Stepwise substitutions in an antibody Fv against an HTH luxR-type domain

The target was an HTH luxR-type domain-containing protein from Actinomycetes.

Target sequence: MPGLTPRESEVLGLLAEGASNAGIAAALVISERTVDAHLRSVFTKLDLRPDGAGNRRVQAARIWLSTGR

Starting antibody Fv, each chain numbered sequentially from its first residue: VH: EVQLVESGGGLVQPGGSLRLSCAASGFTFSNYSMNWVRQAPGKGLEWVANIFTNPTTTYYVDSVRGRFTISRDNAKNSLYLQMNSLRAEDTAVYYCARVYVNPNDDSGFAFDYWGQGTLVTVSS VL: DIQMTQSPSTLSASVGDRVTITCRASQSISDYLAWYQQKPRKAPKLLIYKASNLLSGVPSRFSGSGSGTEFTLTISSLQPDDFATYYCQQSDRWPLTFGGGTKVEIK

Computed backbone of the complex, before any changes:
Amino acid sequence: MPGLTPRESEVLGLLAEGASNAGIAAALVISERTVDAHLRSVFTKLDLRPDGAGNRRVQAARIWLSTGR
Amino acid sequence: EVQLVESGGGLVQPGGSLRLSCAASGFTFSNYSMNWVRQAPGKGLEWVANIFTNPTTTYYVDSVRGRFTISRDNAKNSLYLQMNSLRAEDTAVYYCARVYVNPNDDSGFAFDYWGQGTLVTVSS
Amino acid sequence: DIQMTQSPSTLSASVGDRVTITCRASQSISDYLAWYQQKPRKAPKLLIYKASNLLSGVPSRFSGSGSGTEFTLTISSLQPDDFATYYCQQSDRWPLTFGGGTKVEIK
Repeated sequence: MPGLTPRESEVLGLLAEGASNAGIAAALVISERTVDAHLRSVFTKLDLRPDGAGNRRVQAARIWLSTGR
Repeated sequence: EVQLVESGGGLVQPGGSLRLSCAASGFTFSNYSMNWVRQAPGKGLEWVANIFTNPTTTYYVDSVRGRFTISRDNAKNSLYLQMNSLRAEDTAVYYCARVYVNPNDDSGFAFDYWGQGTLVTVSS
Repeated sequence: DIQMTQSPSTLSASVGDRVTITCRASQSISDYLAWYQQKPRKAPKLLIYKASNLLSGVPSRFSGSGSGTEFTLTISSLQPDDFATYYCQQSDRWPLTFGGGTKVEIK
């Protein structure tokens, strides 16, 4: 995943397994606000717009799985 | 008290194998990403491998990819490094390291606790 | 890969001196930089994360600054306990990389 920090990779990997933001926060022992900040950065780096077709979470998970990360 | 204790180092011939272990205590092991970092005698630090809290997601420095396997057993509070096809340039002290977490902040990916290391010597 | 270049490689100073160590990244790493202290035959000790955040328990004479490609670690008044080798480490992207180290020797 070009451009993602190790933290962003960590968060995106859990998202791709179907974890909710609350689930990611619990697994990593961080606040949901911190999870939200990482995901916003991930979506920006992957060029996933809020007004795009479909769910940005689903699109991000698909990119993660297609790269083998 | 956070403790990380490495074991399994020793003298091995080129092409040989070793398995390093790291026993963790004093914290909830399954909540932390864990790493191996090595230091050749008289040299600097080199990151080797990372395993996330989800043990299926792993990263390696290119020089060890395909030869080394990082793994963890959360039930045993243990981190492992299987080292195959060892070469002289793998000679180093190997440290087990825990990724620092500040729950309310982006803390980056720095290592707040380290073991004392285990020496691997690869020599004919 | 991001190359981290530290300077100087060795530094001699007296107790009480202000010491500055520089770390340069081959491309921008934002503020994803950590500083470690390592004494002979000991594991490294984390001093600073995210360029400027002092870890709890680290003496206040240590400070970090910088962003992008250039970073500094400063020891405002060198103490005997500060004789060590210092490493920077980036965590902006994989693979994680360290600088080559700066050995601080007490004159």

Every structure and every effect described here was computed by a structure prediction model, and none has been confirmed by experiment.

The starting design served as the first reference. The first mutant carried the heavy-chain substitution T53V, in CDR-H2. T53 sat at the edge of the interface, only just within reach of the target's A27 and L28. Predicted binding was improved, and V53 became part of the reference. The valine now packed against L28, probably because a nonpolar side chain suits a leucine better than threonine's hydroxyl does.

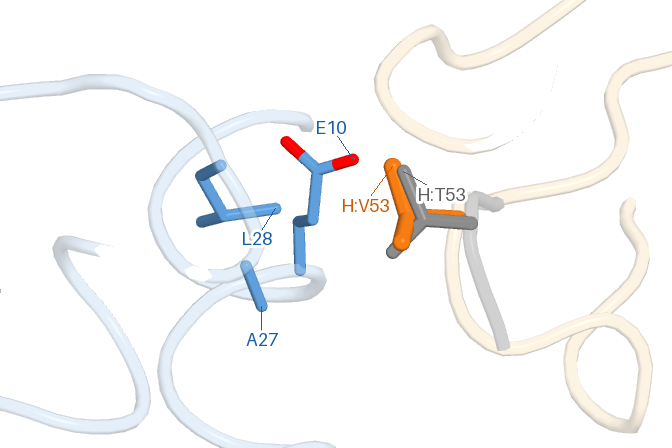
Heavy-chain T53V beside target residues E10, A27 and L28, with the old side chain in gray, the new one in orange and the target's residues in blue. Only one of the repeated predictions is pictured each time, with dashes for its possible hydrogen bonds; the discussion ignores those that don't recur across predictions.

The next mutant carried heavy-chain S33Y, in CDR-H1. S33 is a small polar residue, and in the reference it made a hydrogen bond to the target's E10, a helix residue. With tyrosine there, predicted binding was greatly reduced, and the reference was kept. The model could not place this mutant on the target with confidence, so its contacts cannot be read. The much larger side chain may simply have lacked room.

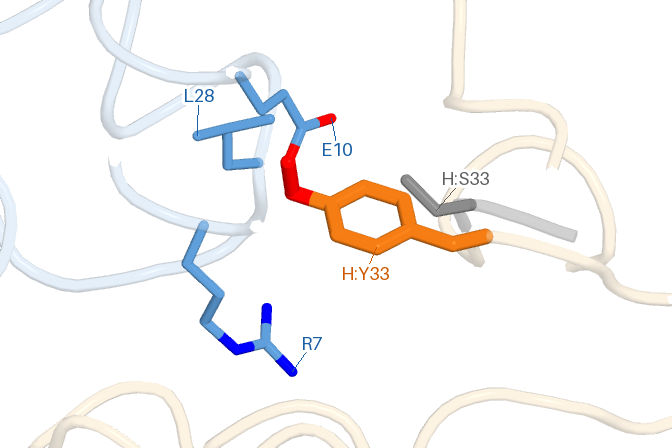
Heavy-chain S33Y with target residues R7, E10 and L28.

Heavy-chain N104D followed, in CDR-H3. N104 lay near the target's S31 and T34 but made little contact with either. Predicted binding was essentially unchanged, so the substitution was not carried forward. D104 sat just as loosely beside the same two residues. Elsewhere, heavy-chain P103 gained an additional backbone hydrogen bond to S31, while heavy-chain N54 lost its hydrogen bond to the target's E17. A side chain with so little contact probably had little influence, even with a new negative charge.

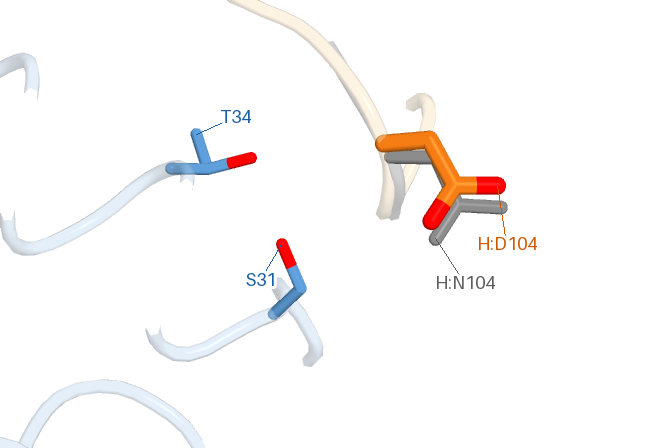
Heavy-chain N104D near target residues S31 and T34.

The neighboring residue was changed next, in the heavy-chain mutant P103E. In the reference, P103 shared a backbone-to-backbone hydrogen bond with the target's S31, in a loop. Predicted binding fell sharply, and the reference stood. E103 formed a salt bridge with the target's R33, a sensible pairing of opposite charges. However, the bond with S31 was gone, and so were the backbone hydrogen bonds from heavy-chain Y100 and G108 to the target's R7. The new salt bridge probably did not make up for those three losses.

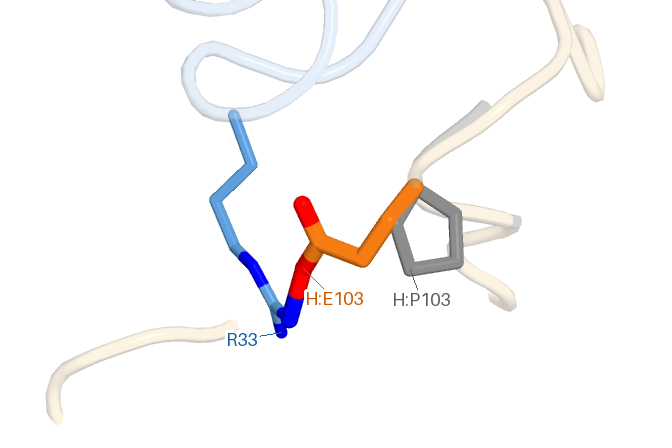
Heavy-chain P103E near target residue R33, with the old binder laid onto the new pose.

Heavy-chain N54R came next, in CDR-H2. N54 made a hydrogen bond to E17, an acidic residue on a target helix. This mutant had reduced predicted binding and was set aside. On paper its contacts looked richer: R54 formed a salt bridge with E17 and packed against both E17 and L14, and the backbone of heavy-chain V53 gained a hydrogen bond to E10. The contacts do not explain the loss, which is a useful warning against judging a substitution by its salt bridge alone.

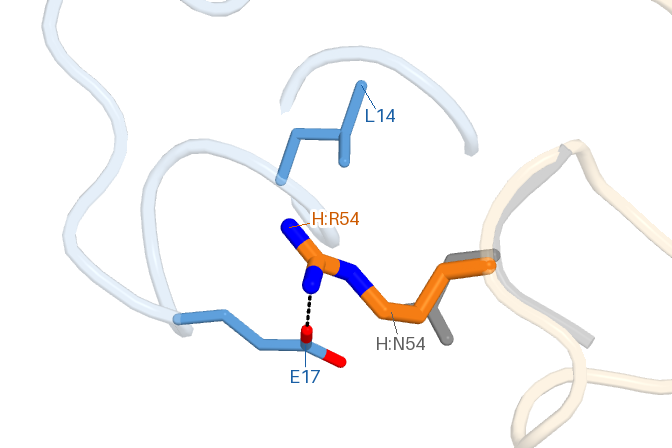
Heavy-chain N54R with target residues L14 and E17.

Attention then moved to the light chain with Y32R, in CDR-L1. The aromatic ring of Y32 packed against the target's T5, near the start of the domain. The result was a large reduction in predicted binding, and Y32 was retained. The antibody settled in a different pose, with R32 close to the target's R7. Two positive charges near each other repel, which probably contributed, although the shift in pose makes the cause hard to pin down.

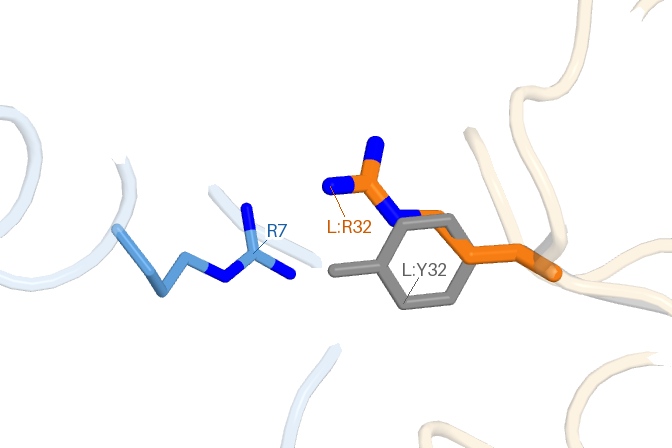
Light-chain Y32R near target residue R7, with the old binder laid onto the new pose.

The same position was changed again in the light-chain mutant Y32N, which replaced the ring packed on T5 with a small, uncharged polar side chain. Predicted binding was reduced, though less severely than with arginine, and the reference did not change. N32 hardly reached T5. The likely reason is the loss of the large aromatic surface, since asparagine brought no charge to clash with R7.

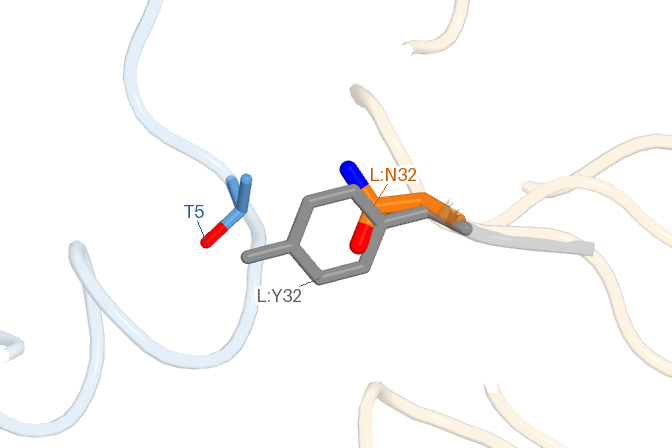
Light-chain Y32N beside target residue T5.

Heavy-chain F109M returned to CDR-H3. F109 packed against the target's P6 and R7. With methionine, predicted binding was about the same as before, so F109 stayed. M109 kept the packing on both residues. The backbones of V53 and P103 also gained hydrogen bonds, to E10 and S31 respectively, without any clear benefit. Methionine is also large and nonpolar, so it probably filled much the same role as phenylalanine.

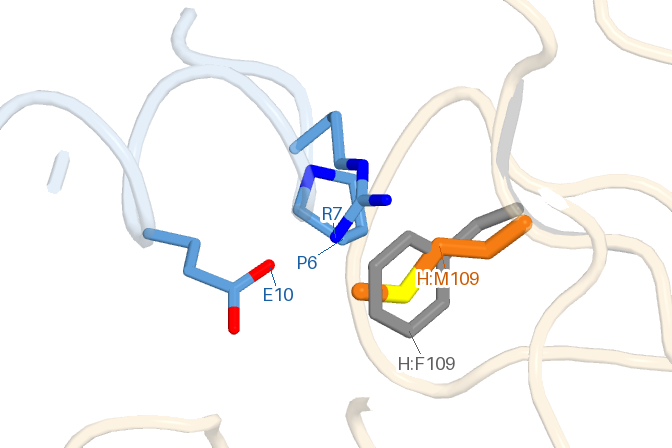
Heavy-chain F109M with target residues P6, R7 and E10.

Position 109 was then tested with tyrosine, as heavy-chain F109Y. This keeps the aromatic ring that packed on P6 and R7 and adds a hydroxyl group. The mutant improved predicted binding and became the new reference, carrying both V53 and Y109. Y109 still packed on P6 and R7 and also made a hydrogen bond to E10. The V53 backbone gained a hydrogen bond to E10, while N54 lost its bond to E17. Because F109M had gained the same V53 bond without improving, the hydroxyl's own bond to E10 is the likelier source of the gain.

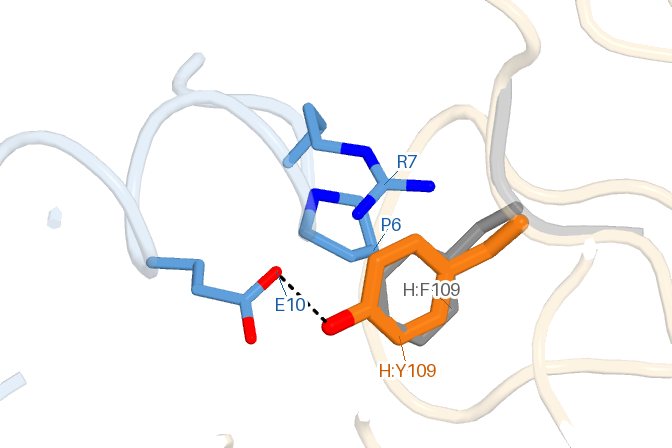
Heavy-chain F109Y with target residues P6, R7 and E10.

The next mutant carried heavy-chain F52N, in CDR-H2. F52 packed its ring against the target's S9 and E10. Predicted binding was greatly reduced, and F52 was kept. N52 still touched E10 but no longer S9, and the V53 backbone lost its hydrogen bond to E10. N54 regained its bond to E17 and Y109 packed on E10, yet neither rescued the mutant. A small polar side chain probably could not replace the broad nonpolar surface of phenylalanine.

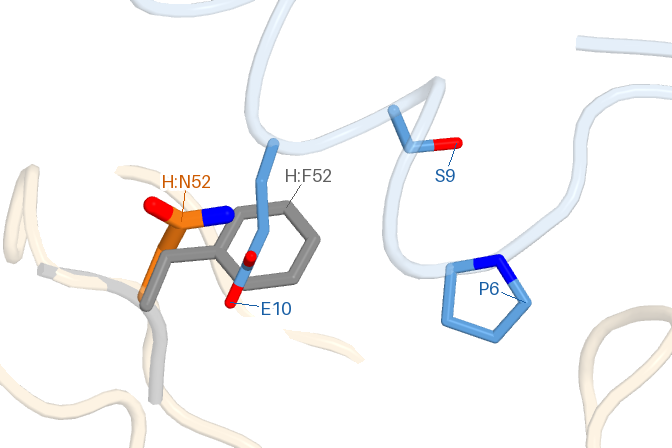
Heavy-chain F52N with target residues P6, S9 and E10.

Heavy-chain D105G went back to the tip of CDR-H3. D105 came near the target's T34 with only slight contact. Removing its side chain left predicted binding essentially unchanged, and the reference was not updated. The backbone of G105 made a new hydrogen bond to T34. The aspartate side chain was probably contributing little, and the added bond brought no visible advantage.

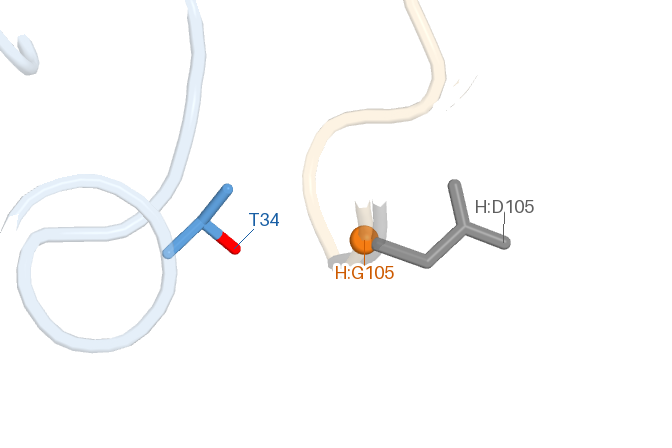
Heavy-chain D105G near target residue T34.

Position 53 was revisited with heavy-chain V53Y. In the reference, V53 packed on L28 and its backbone made a hydrogen bond to E10. Tyrosine caused a severe drop in predicted binding, so valine remained. Y53 packed on E10, L14 and L28, and its side chain made a hydrogen bond to the backbone of E10. N54 again bonded to E17, and Y109 packed on E10. This longer list of contacts does not account for the loss; the extra bulk may have carried a cost that contacts do not show.

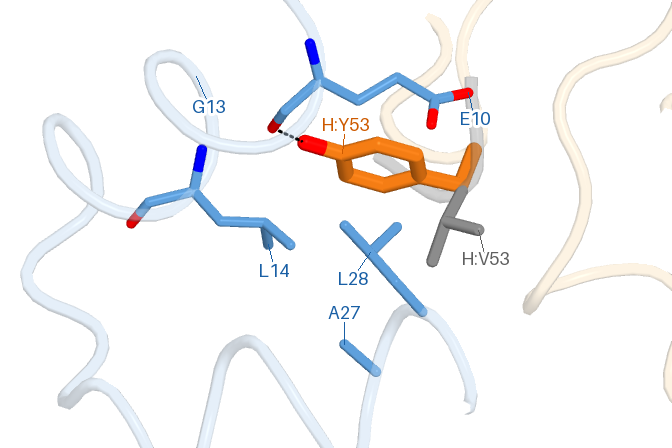
Heavy-chain V53Y with target residues E10, G13, L14, A27 and L28.

Heavy-chain V53M tried a longer side chain that was still nonpolar, in place of the valine that packed on L28 and bonded to E10 through its backbone. Here too predicted binding was greatly reduced, and V53 was kept. M53 held its packing on L28, but the backbone bond to E10 disappeared. The N54 bond to E17 and the Y109 packing on E10 both appeared, as they had with tyrosine. Nonpolar character was evidently not enough, and the size of the side chain probably mattered as well.

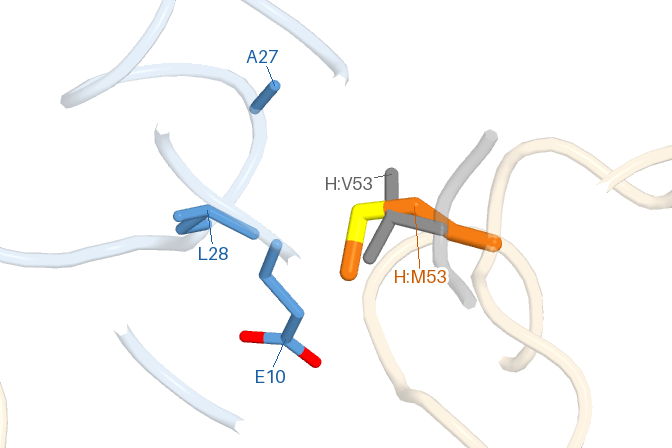
Heavy-chain V53M with target residues E10, A27 and L28.

Heavy-chain F52L then replaced the ring lying on S9 and E10 with a smaller nonpolar side chain. Predicted binding was reduced, though not as far as with asparagine, and the reference was unchanged. L52 packed on E10 but not on S9, and P103 lost a backbone hydrogen bond to T34. N54 both bonded to and packed on E17, and light-chain W94 gained a hydrogen bond to S9. Leucine probably preserved some of the nonpolar character but not the reach of the aromatic ring.

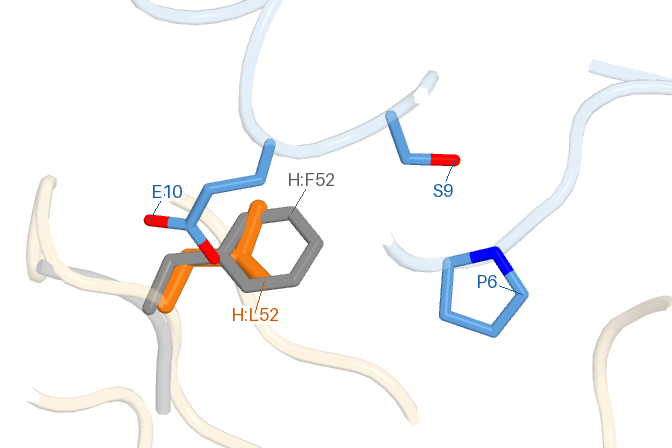
Heavy-chain F52L with target residues P6, S9 and E10.

In heavy-chain P103V, the substituted proline had shared a backbone-to-backbone hydrogen bond with S31 and made a backbone hydrogen bond to T34. Predicted binding was reduced, and P103 stayed in place. V103 packed on the target's I30 and kept the bond with S31, but the bond to T34 was lost. N54 regained its bond to E17. The lost backbone bond may have outweighed the new nonpolar contact.

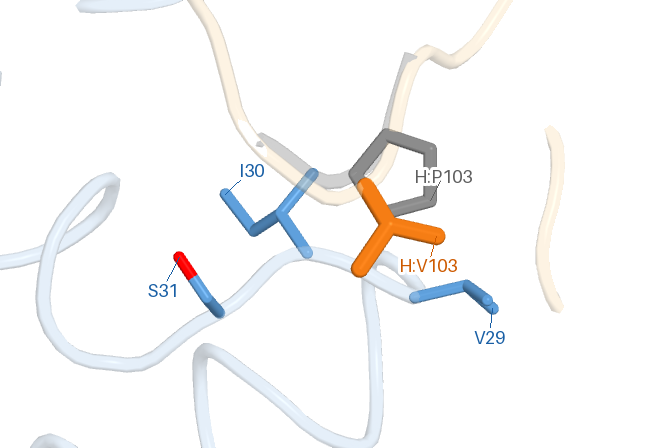
Heavy-chain P103V with target residues V29, I30 and S31.

The last mutant carried heavy-chain S33T, which keeps the hydroxyl group that S33 used to bond to E10 and adds one methyl group. Predicted binding was reduced, so serine was retained. T33 still made the hydrogen bond to E10, but backbone hydrogen bonds from V53 to E10 and from heavy-chain T58 to the target's R69 were lost. The small increase in size may have disturbed the fit nearby.

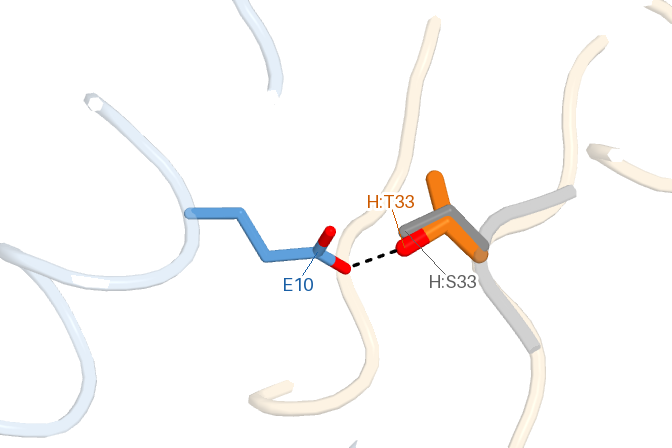
Heavy-chain S33T beside target residue E10.

The best design was therefore the starting antibody with heavy-chain T53V/F109Y, and its predicted binding was greatly improved over the start.

Final antibody Fv, heavy and light chains: VH: EVQLVESGGGLVQPGGSLRLSCAASGFTFSNYSMNWVRQAPGKGLEWVANIFVNPTTTYYVDSVRGRFTISRDNAKNSLYLQMNSLRAEDTAVYYCARVYVNPNDDSGYAFDYWGQGTLVTVSS VL: DIQMTQSPSTLSASVGDRVTITCRASQSISDYLAWYQQKPRKAPKLLIYKASNLLSGVPSRFSGSGSGTEFTLTISSLQPDDFATYYCQQSDRWPLTFGGGTKVEIK

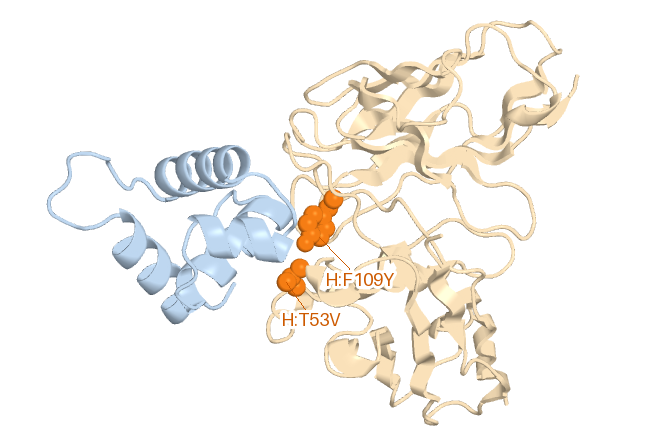
The whole final complex, with the target in pale blue, the binder in pale orange and the side chains that differ from the start as orange spheres.

Taken together, the predictions favor a binder that surrounds the target's E10 with closely fitted side chains. At heavy-chain position 33 they favor a small hydroxyl residue, serine, over threonine or tyrosine. At position 52 they favor a full aromatic ring against S9 and E10. At position 53 they favor a compact nonpolar residue facing L28: valine did better than threonine, and both larger replacements did much worse. At position 109, a large nonpolar side chain is sufficient against P6 and R7, but tyrosine, which can also bond to E10, is preferred.

At the tip of CDR-H3, the predictions favor keeping proline at position 103, where the backbone meets the loop at S31 and T34. Positions 104 and 105 appear tolerant, at least to the single changes tried. On the light chain, they favor an aromatic residue at position 32 against T5 and disfavor a positive charge there, close to R7.

The predictions also advise against adding bulk around E10 and against trading backbone hydrogen bonds for a new salt bridge. The bond from N54 to E17 is a poor guide by itself, since it was absent from the best design and present in several weaker mutants. Other contacts, such as light-chain W94 on P6 and heavy-chain T57 on W64, were never tested by substitution, so their importance remains open.